# Substitutions in a minibinder against archaeal IF-5A

The target was the archaeal translation initiation factor IF-5A.

Target sequence: MVFRIVDVDDAAKKGAFILLDDGDTYTIQDIQYSRPGKHGHAKYRLKIKHIFSDKKKDMLYSGHDTVKCPMVEKNRGQVLDVGFDSVQIIDLTTNETKDLLLPLSEDIKSKLELGVEVEYWVSEGKVGIVEVR

Starting binder: QQTPRERRRLRRQLRRLGRIFRRKVRQHPGNRFAREMYRFIQALLANDAALTLENYRRGFREIRRANQ

A model of the two together, with the target as the first chain:
Amino acid sequence: MVFRIVDVDDAAKKGAFILLDDGDTYTIQDIQYSRPGKHGHAKYRLKIKHIFSDKKKDMLYSGHDTVKCPMVEKNRGQVLDVGFDSVQIIDLTTNETKDLLLPLSEDIKSKLELGVEVEYWVSEGKVGIVEVR
Amino acid sequence: QQTPRERRRLRRQLRRLGRIFRRKVRQHPGNRFAREMYRFIQALLANDAALTLENYRRGFREIRRANQ
């Protein structure tokens, strides 16, 4: 479990990752910045998406708030089997086989078949397929 | 129940996997998992009667278990 604590002013970038109190990692998809009044502090509205699902959230921060920025390990694998509720892959670098949960995204699920290459991520001890290559 | 279209798709998929494991065997001759997977895939490809998803899954699970 490795993360940095970062001011939201520095962390608020499209494609960056934040770790929420639910223990899950999210990617920032959109940022709405505002400064209410002429002396108001910066406000950030972040539209974020869970990295392993279609779950989305809006988060509102002041510019002095901090967020946790977790590590996200990005890996390549090849599909060895697609089961009812799981996908078995071999990591193309380490040759380790892994059992991954069937992705919740229908776009990803529809592309899975034996022999396709996937990108899978590891963050906060959780693992999931995020792209079919 | 496997249709002819499903068999053709499986053959294509297993040829792709076979190339991956052949490469791993060439790069790492001592990798037992890769050798067994390659040999198993070639055996399925050589016998249309055995070329079924059920047989692939059963064999894959057995090979994986033996190499854990």

All structures and binding effects described here were computed, and none was measured.

## 1. Positions 9 and 21

Histidine in place of the binder's Arg9, with tyrosine in place of Phe21, gave a large predicted loss. In the starting design, these helix 1 residues made a salt bridge to target Glu113 and nonpolar contacts with target Leu80 and Ile90, respectively. The mutant could not be placed reliably, leaving its contacts unknown.

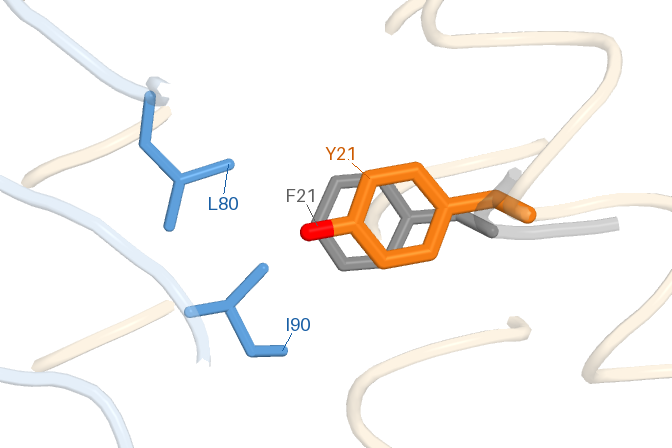
Tyrosine in place of binder Phe21 near target Leu80 and Ile90, with the old side chain gray, the new one orange and target residues blue. Dashes in these pictures mark polar contacts in a single prediction; the text counts only contacts that most of the models share.

## 2. Positions 24 and 57

A mutant with glutamate in place of both Lys24 and Arg57 scored far below the starting design, with no dependable pose. Lys24 had touched target Ile90 and hydrogen-bonded to Asn95. Arg57, on helix 3, had bound target Asp81 and the Val82 backbone, so a negative charge there may have been repelled.

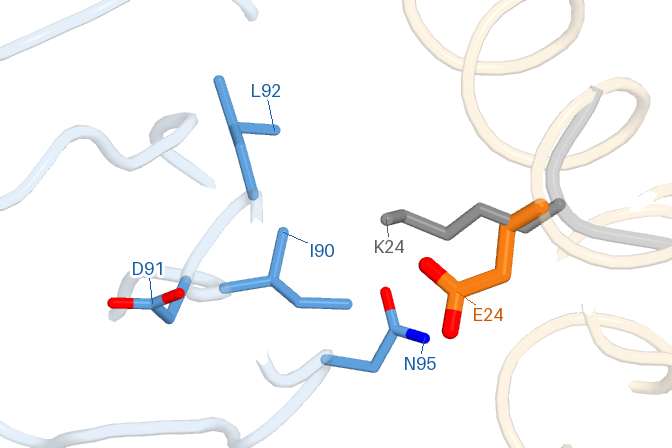
Glutamate in place of Lys24, overlaid on the earlier pose near target Ile90, Leu92 and Asn95.

## 3. Positions 9 and 53

Histidine in place of Arg9 and phenylalanine in place of Leu53 ranked lower. His9 kept a hydrogen bond to target Glu113 but not the salt bridge, while Phe53 reached target Leu114, which Leu53 had not steadily touched. The added packing may not have offset the lost charge pair.

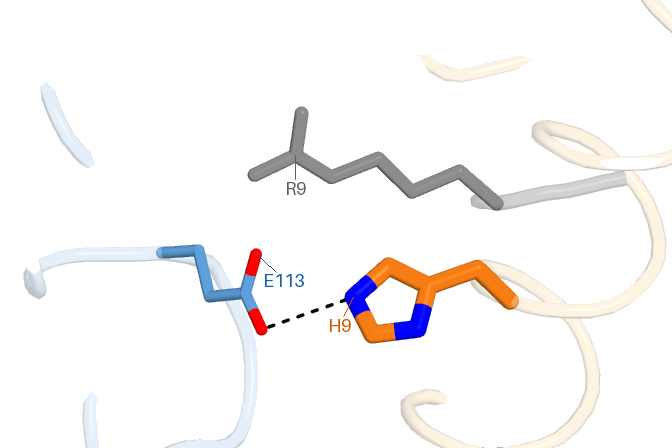
Histidine in place of Arg9 beside target Glu113.

## 4. Positions 21 and 57

Lysine in place of Phe21 and glutamine in place of Arg57 were predicted to weaken binding greatly. No reliable complex emerged, but the pair plausibly put a charge against the target's nonpolar Leu80 and Ile90 while removing the charge that complemented its Asp81.

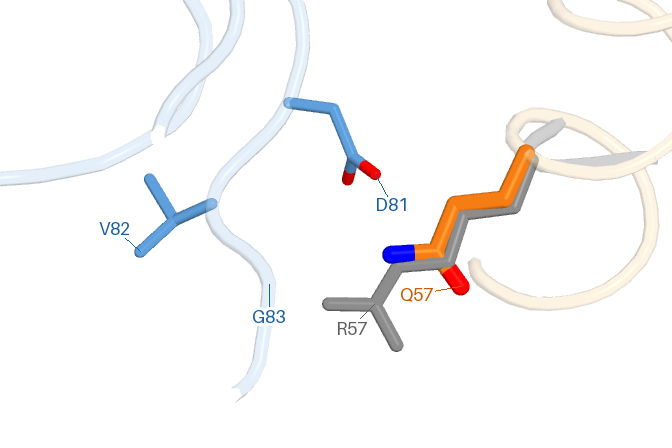
Glutamine in place of Arg57, overlaid on the earlier pose near target Asp81 and Val82.

## 5. Positions 17 and 21

With aspartate in place of Leu17 and valine in place of Phe21, the design ranked much lower and its pose was uncertain. Leu17 had rested on target Gly115, where burying a carboxylate would probably be costly. Valine may also have been too short to reach target Leu80 and Ile90.

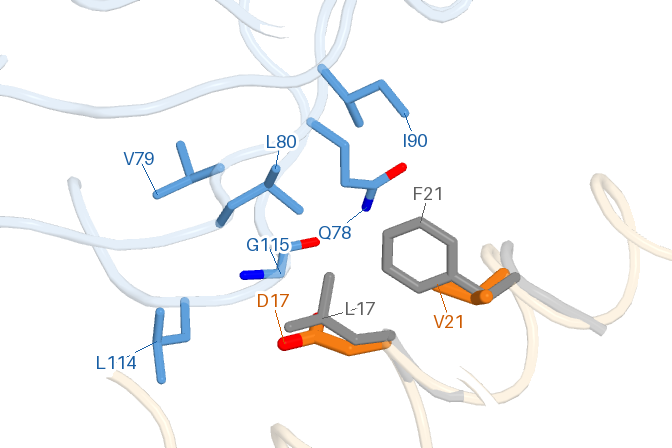
Aspartate in place of Leu17 and valine in place of Phe21, overlaid on the earlier pose near target Leu80, Ile90 and Gly115.

## 6. Positions 57 and 60

Glycine in place of Arg57 and glutamine in place of Phe60 produced a predicted loss. Gly57 only grazed target Asp81, giving up the salt bridge and backbone hydrogen bond. Phe60 had lain against target Leu80, Asp81 and Gln88; Gln60 hydrogen-bonded to the latter two but left Leu80. These new bonds were apparently insufficient compensation.

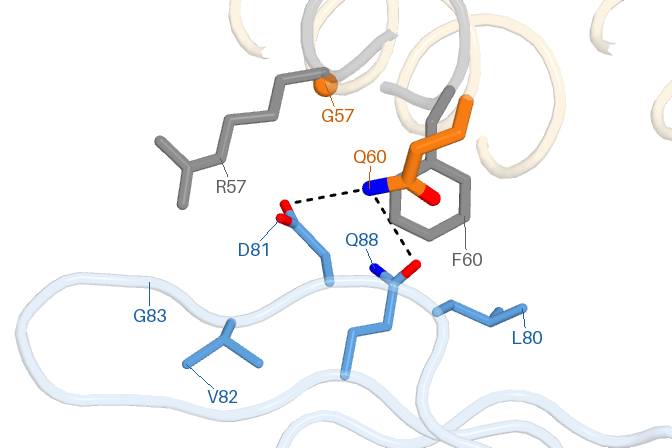
Glycine in place of Arg57 and glutamine in place of Phe60 near target Leu80, Asp81, Val82 and Gln88.

## 7. Positions 53 and 56

Lysine in place of Leu53, together with leucine in place of Tyr56, scored far lower and could not be positioned with confidence. Leu53 had made no steady contact, whereas Tyr56 had touched target Leu114 and hydrogen-bonded to the Leu80 backbone. Leucine lacks a hydroxyl for that bond, a possible cause.

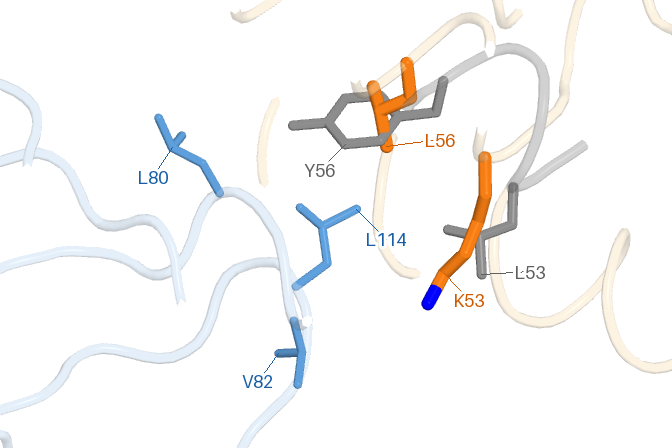
Lysine in place of Leu53 and leucine in place of Tyr56 near target Leu80, Val82 and Leu114.

## 8. Positions 56 and 64

A large predicted loss followed from arginine in place of Tyr56 and serine in place of Arg64. Arg64, on helix 3, had hydrogen-bonded to target Gln88 and Thr97 and formed a salt bridge with Asp99. The pose was unresolved, but short, neutral serine was unlikely to sustain that network, and Tyr56's ring was gone too.

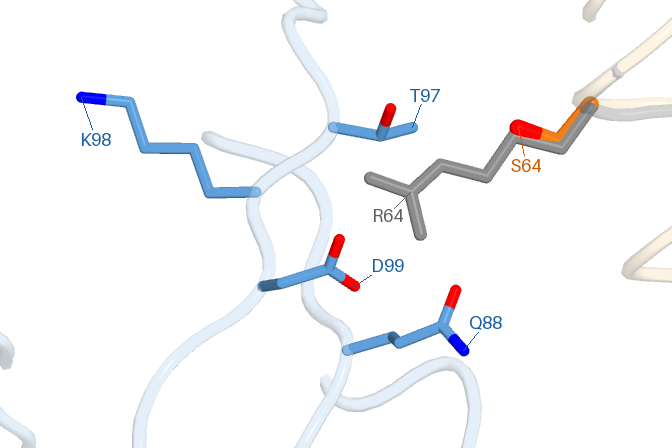
Serine in place of Arg64, overlaid on the earlier pose near target Gln88, Thr97 and Asp99.

## 9. Positions 57 and 64

Tyrosine in place of Arg57 and serine in place of Arg64 ranked far lower, without a trustworthy pose. Neither replacement was charged, suggesting a heavy cost for giving up the salt bridges to both target Asp81 and Asp99.

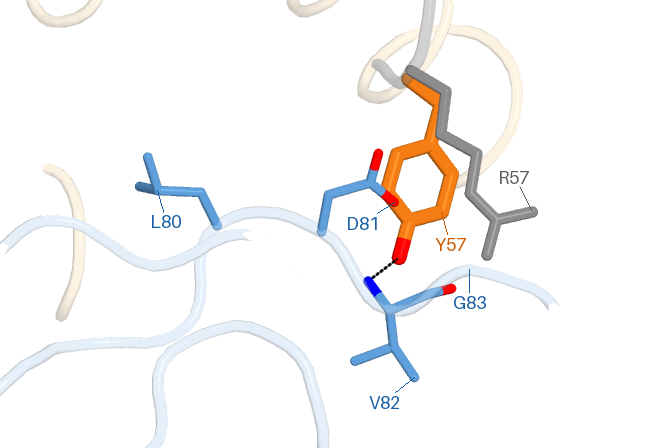
Tyrosine in place of Arg57 near target Asp81 and Val82.

## 10. Positions 53 and 60

The mutant with glutamine in place of Leu53 and glycine in place of Phe60 scored below the starting design. Gln53 only brushed target Asp81 and Leu114, and Gly60 kept none of the ring's contacts. Binder Phe21 also stopped packing against target Ile90, and binder Lys24 against Asn95, suggesting a looser fit beyond the substituted sites.

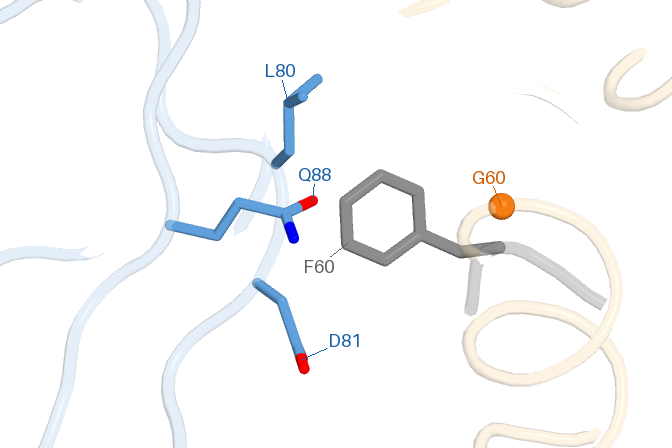
Glycine in place of Phe60 near target Leu80, Asp81 and Gln88.

## 11. Positions 21 and 64

Isoleucine in place of Phe21 and glycine in place of Arg64 were predicted to weaken binding sharply, and no convincing pose was found. Isoleucine stayed nonpolar but may have covered target Leu80 and Ile90 less well, while glycine offered no side chain to target Gln88, Thr97 or Asp99.

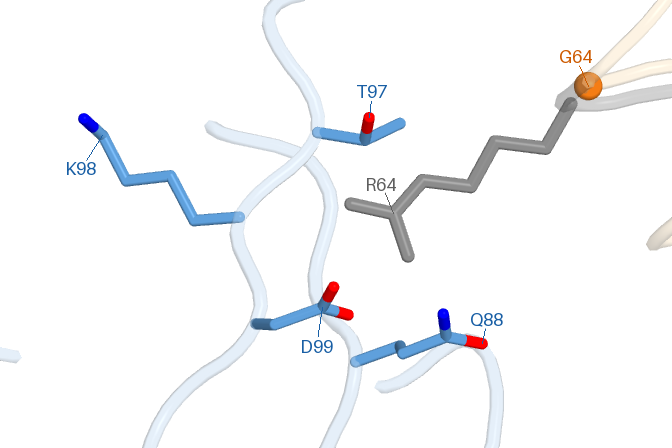
Glycine in place of Arg64 near target Gln88, Thr97 and Asp99.

## 12. Positions 16 and 24

Lysine in place of Arg16 and leucine in place of Lys24 gave a predicted gain, and this mutant became the running best. Lys16 lay against target Gly115, as arginine had. Leu24 still touched target Asn95 but lost the hydrogen bond and the Ile90 contact. The contacts did not explain the gain, and neither substitution was tested alone.

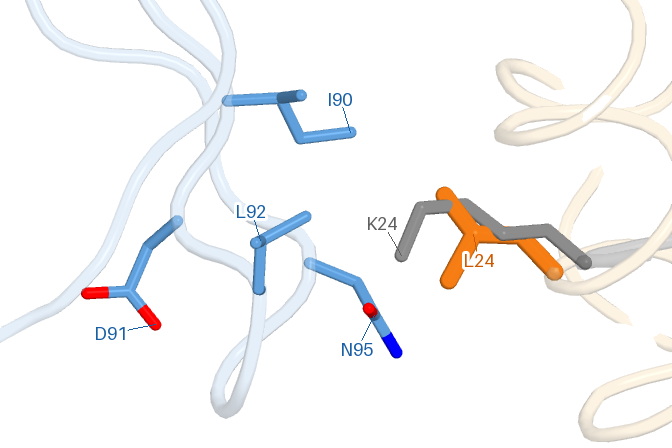
Leucine in place of Lys24 near target Ile90, Leu92 and Asn95.

## 13. Positions 9 and 24

Proline in place of Arg9 and phenylalanine in place of Leu24 ranked below the running best. Phe24 added target Ile90 and Leu92 to the Asn95 contact, but Pro9 lost the salt bridge to target Glu113. That loss, or proline's tendency to disrupt helices, may have outweighed the extra packing.

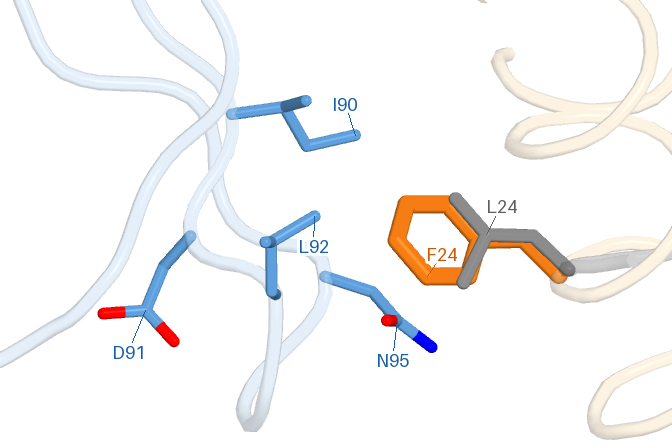
Phenylalanine in place of Leu24 near target Ile90, Leu92 and Asn95.

## 14. Positions 10 and 57

Phenylalanine in place of Leu10 and tyrosine in place of Arg57 scored far below the running best. Phe10 settled against target Leu114, which leucine had only skimmed, and binder Gln13 and Leu17 gained contacts with target Gly115 and Gln78, respectively. Tyr57 touched target Asp81 without a salt bridge, which probably contributed to the loss.

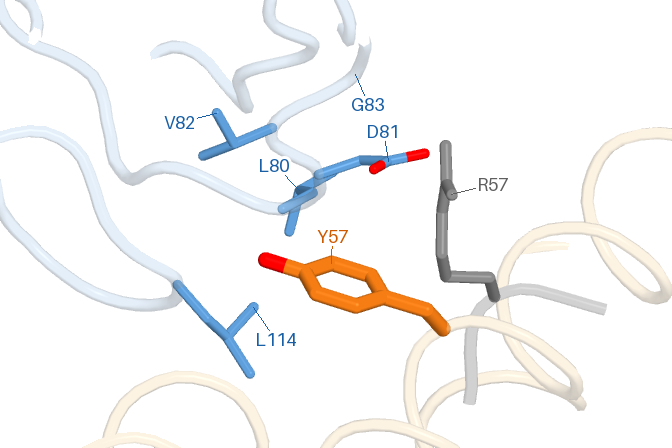
Tyrosine in place of Arg57 near target Asp81 and Val82.

## 15. Positions 21 and 33

Tyrosine in place of Phe21 and arginine in place of Phe33 brought a large predicted loss and no reliable placement. Phe33, on helix 2, had packed against target Thr97, and Phe21 against target Leu80 and Ile90. A hydroxyl and a charge may have suited these packing sites poorly.

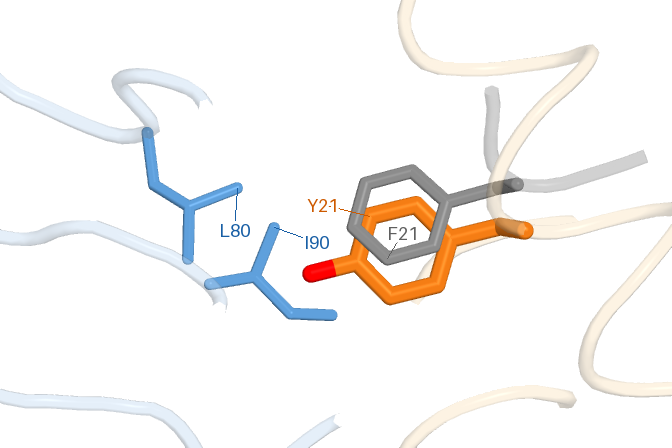
Tyrosine in place of Phe21 beside target Leu80 and Ile90.

## 16. Positions 57 and 64

With tyrosine in place of Arg57 and glutamine in place of Arg64, the mutant ranked lower. Tyr57 touched target Asp81 and hydrogen-bonded to the Val82 backbone, while Gln64 kept only the bond to target Gln88. Both salt bridges vanished, yet the drop was smaller than for mutant 14, a difference the contacts did not clearly explain.

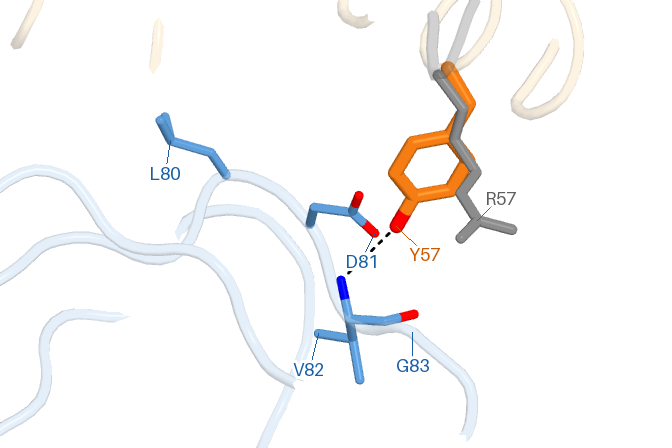
Tyrosine in place of Arg57 beside target Asp81 and Val82.

## 17. Positions 13 and 31

Tyrosine in place of Gln13 and aspartate in place of Asn31 were predicted to weaken binding substantially. Tyr13 extended the contact with target Leu114 to Gly115, and loop position 31 had no steady contact before or after. Binder Leu17 reached target Leu80, while binder Arg64 lost its hydrogen bond to target Gln88. These modest shifts left the size of the loss unexplained.

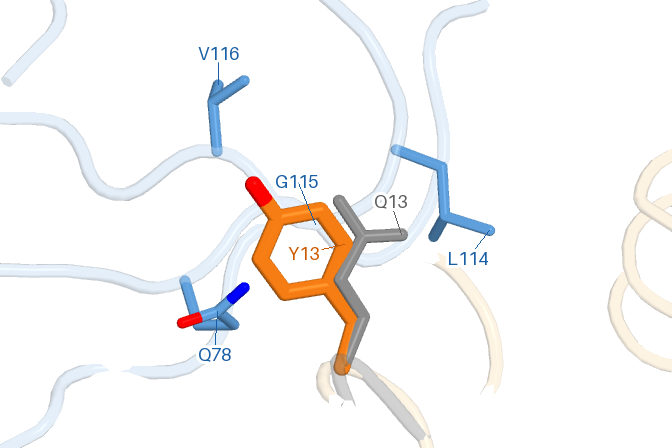
Tyrosine in place of Gln13 near target Leu114 and Gly115, with the old binder overlaid on the new pose.

## 18. Positions 17 and 60

Tyrosine in place of Leu17 and valine in place of Phe60 ranked far lower, with no credible pose. A bulky ring may have crowded the surface at target Gly115, while short, branched valine may have fallen short of target Leu80.

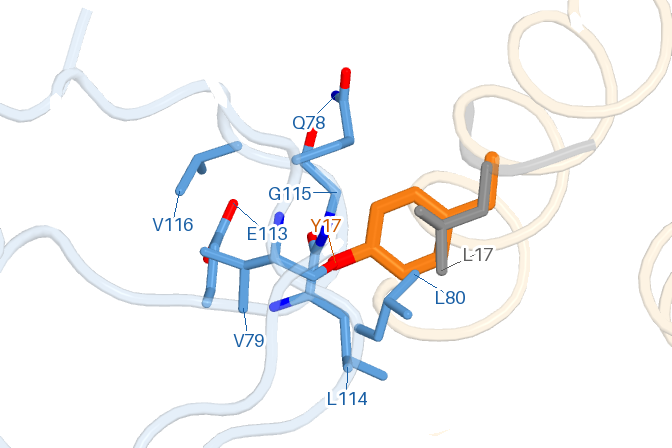
Tyrosine in place of Leu17, overlaid on the earlier pose near target Gln78, Leu114 and Gly115.

## 19. Positions 20 and 60

Phenylalanine in place of Ile20 and leucine in place of Phe60 scored above the running best, and both were carried forward. Ile20 had touched only target Gln78; Phe20 also covered Ile90 and Leu92, while binder Phe21 left Ile90. Leu60 retained only the contact with target Leu80, but binder Arg57 regained its bond to the target's Val82 backbone and binder Arg64 packed against target Gln88. Wider nonpolar coverage and more room for the arginines may both have helped.

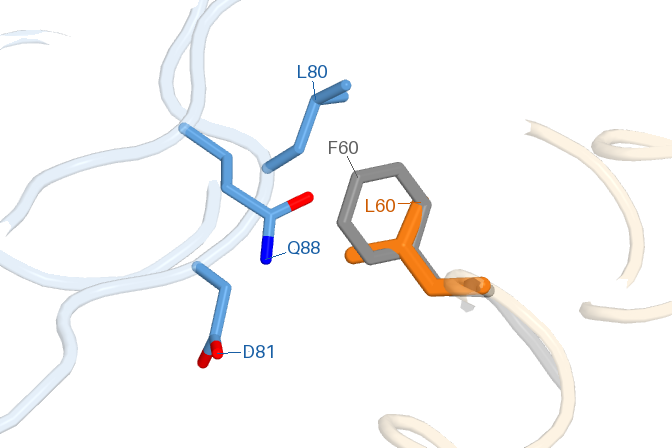
Leucine in place of Phe60 near target Leu80, Asp81 and Gln88.

## What the predictions favored

The best design overall was mutant 19, carrying Lys16, Phe20, Leu24 and Leu60. It ranked far above the start, with a confidently modelled interface.

Final binder: QQTPRERRRLRRQLRKLGRFFRRLVRQHPGNRFAREMYRFIQALLANDAALTLENYRRGLREIRRANQ

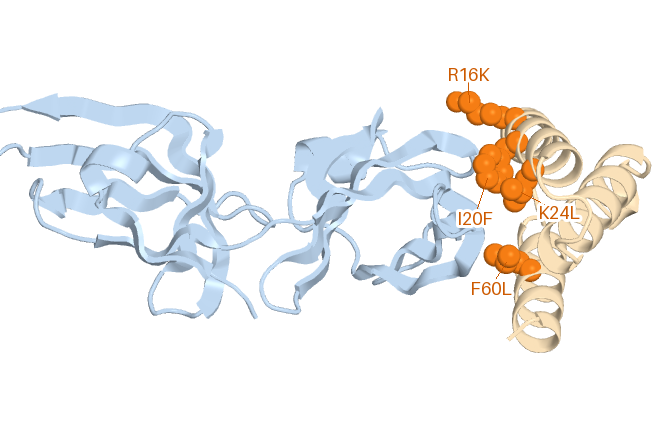
The final complex, with the target pale blue, the binder pale orange and the side chains that differ from the start as orange spheres.

Because substitutions came in pairs, single-position preferences remained inferences. The predictions favored a nonpolar center, with binder Phe21 and Leu60 on target Leu80, and binder Phe20 and Phe33 on target Ile90 and its neighbors. Binder Leu17 and Lys16 lay over target Gly115, with Gln13 beside target Glu113 and Leu114. Leucine at binder position 24 accompanied a gain despite an unsteady role in the final interface.

Around that center, the predictions favored the binder's Tyr56 for the target's Leu80 backbone, Arg57 for its Asp81 and Val82, and Arg64 for its Gln88, Thr97 and Asp99. Every mutant that replaced one of these three, or Arg9, Leu17 or Phe21, ranked lower. The changes to avoid were therefore neutral or acidic residues opposite the two target aspartates, charges in the nonpolar center, and very small or polar residues at binder position 60.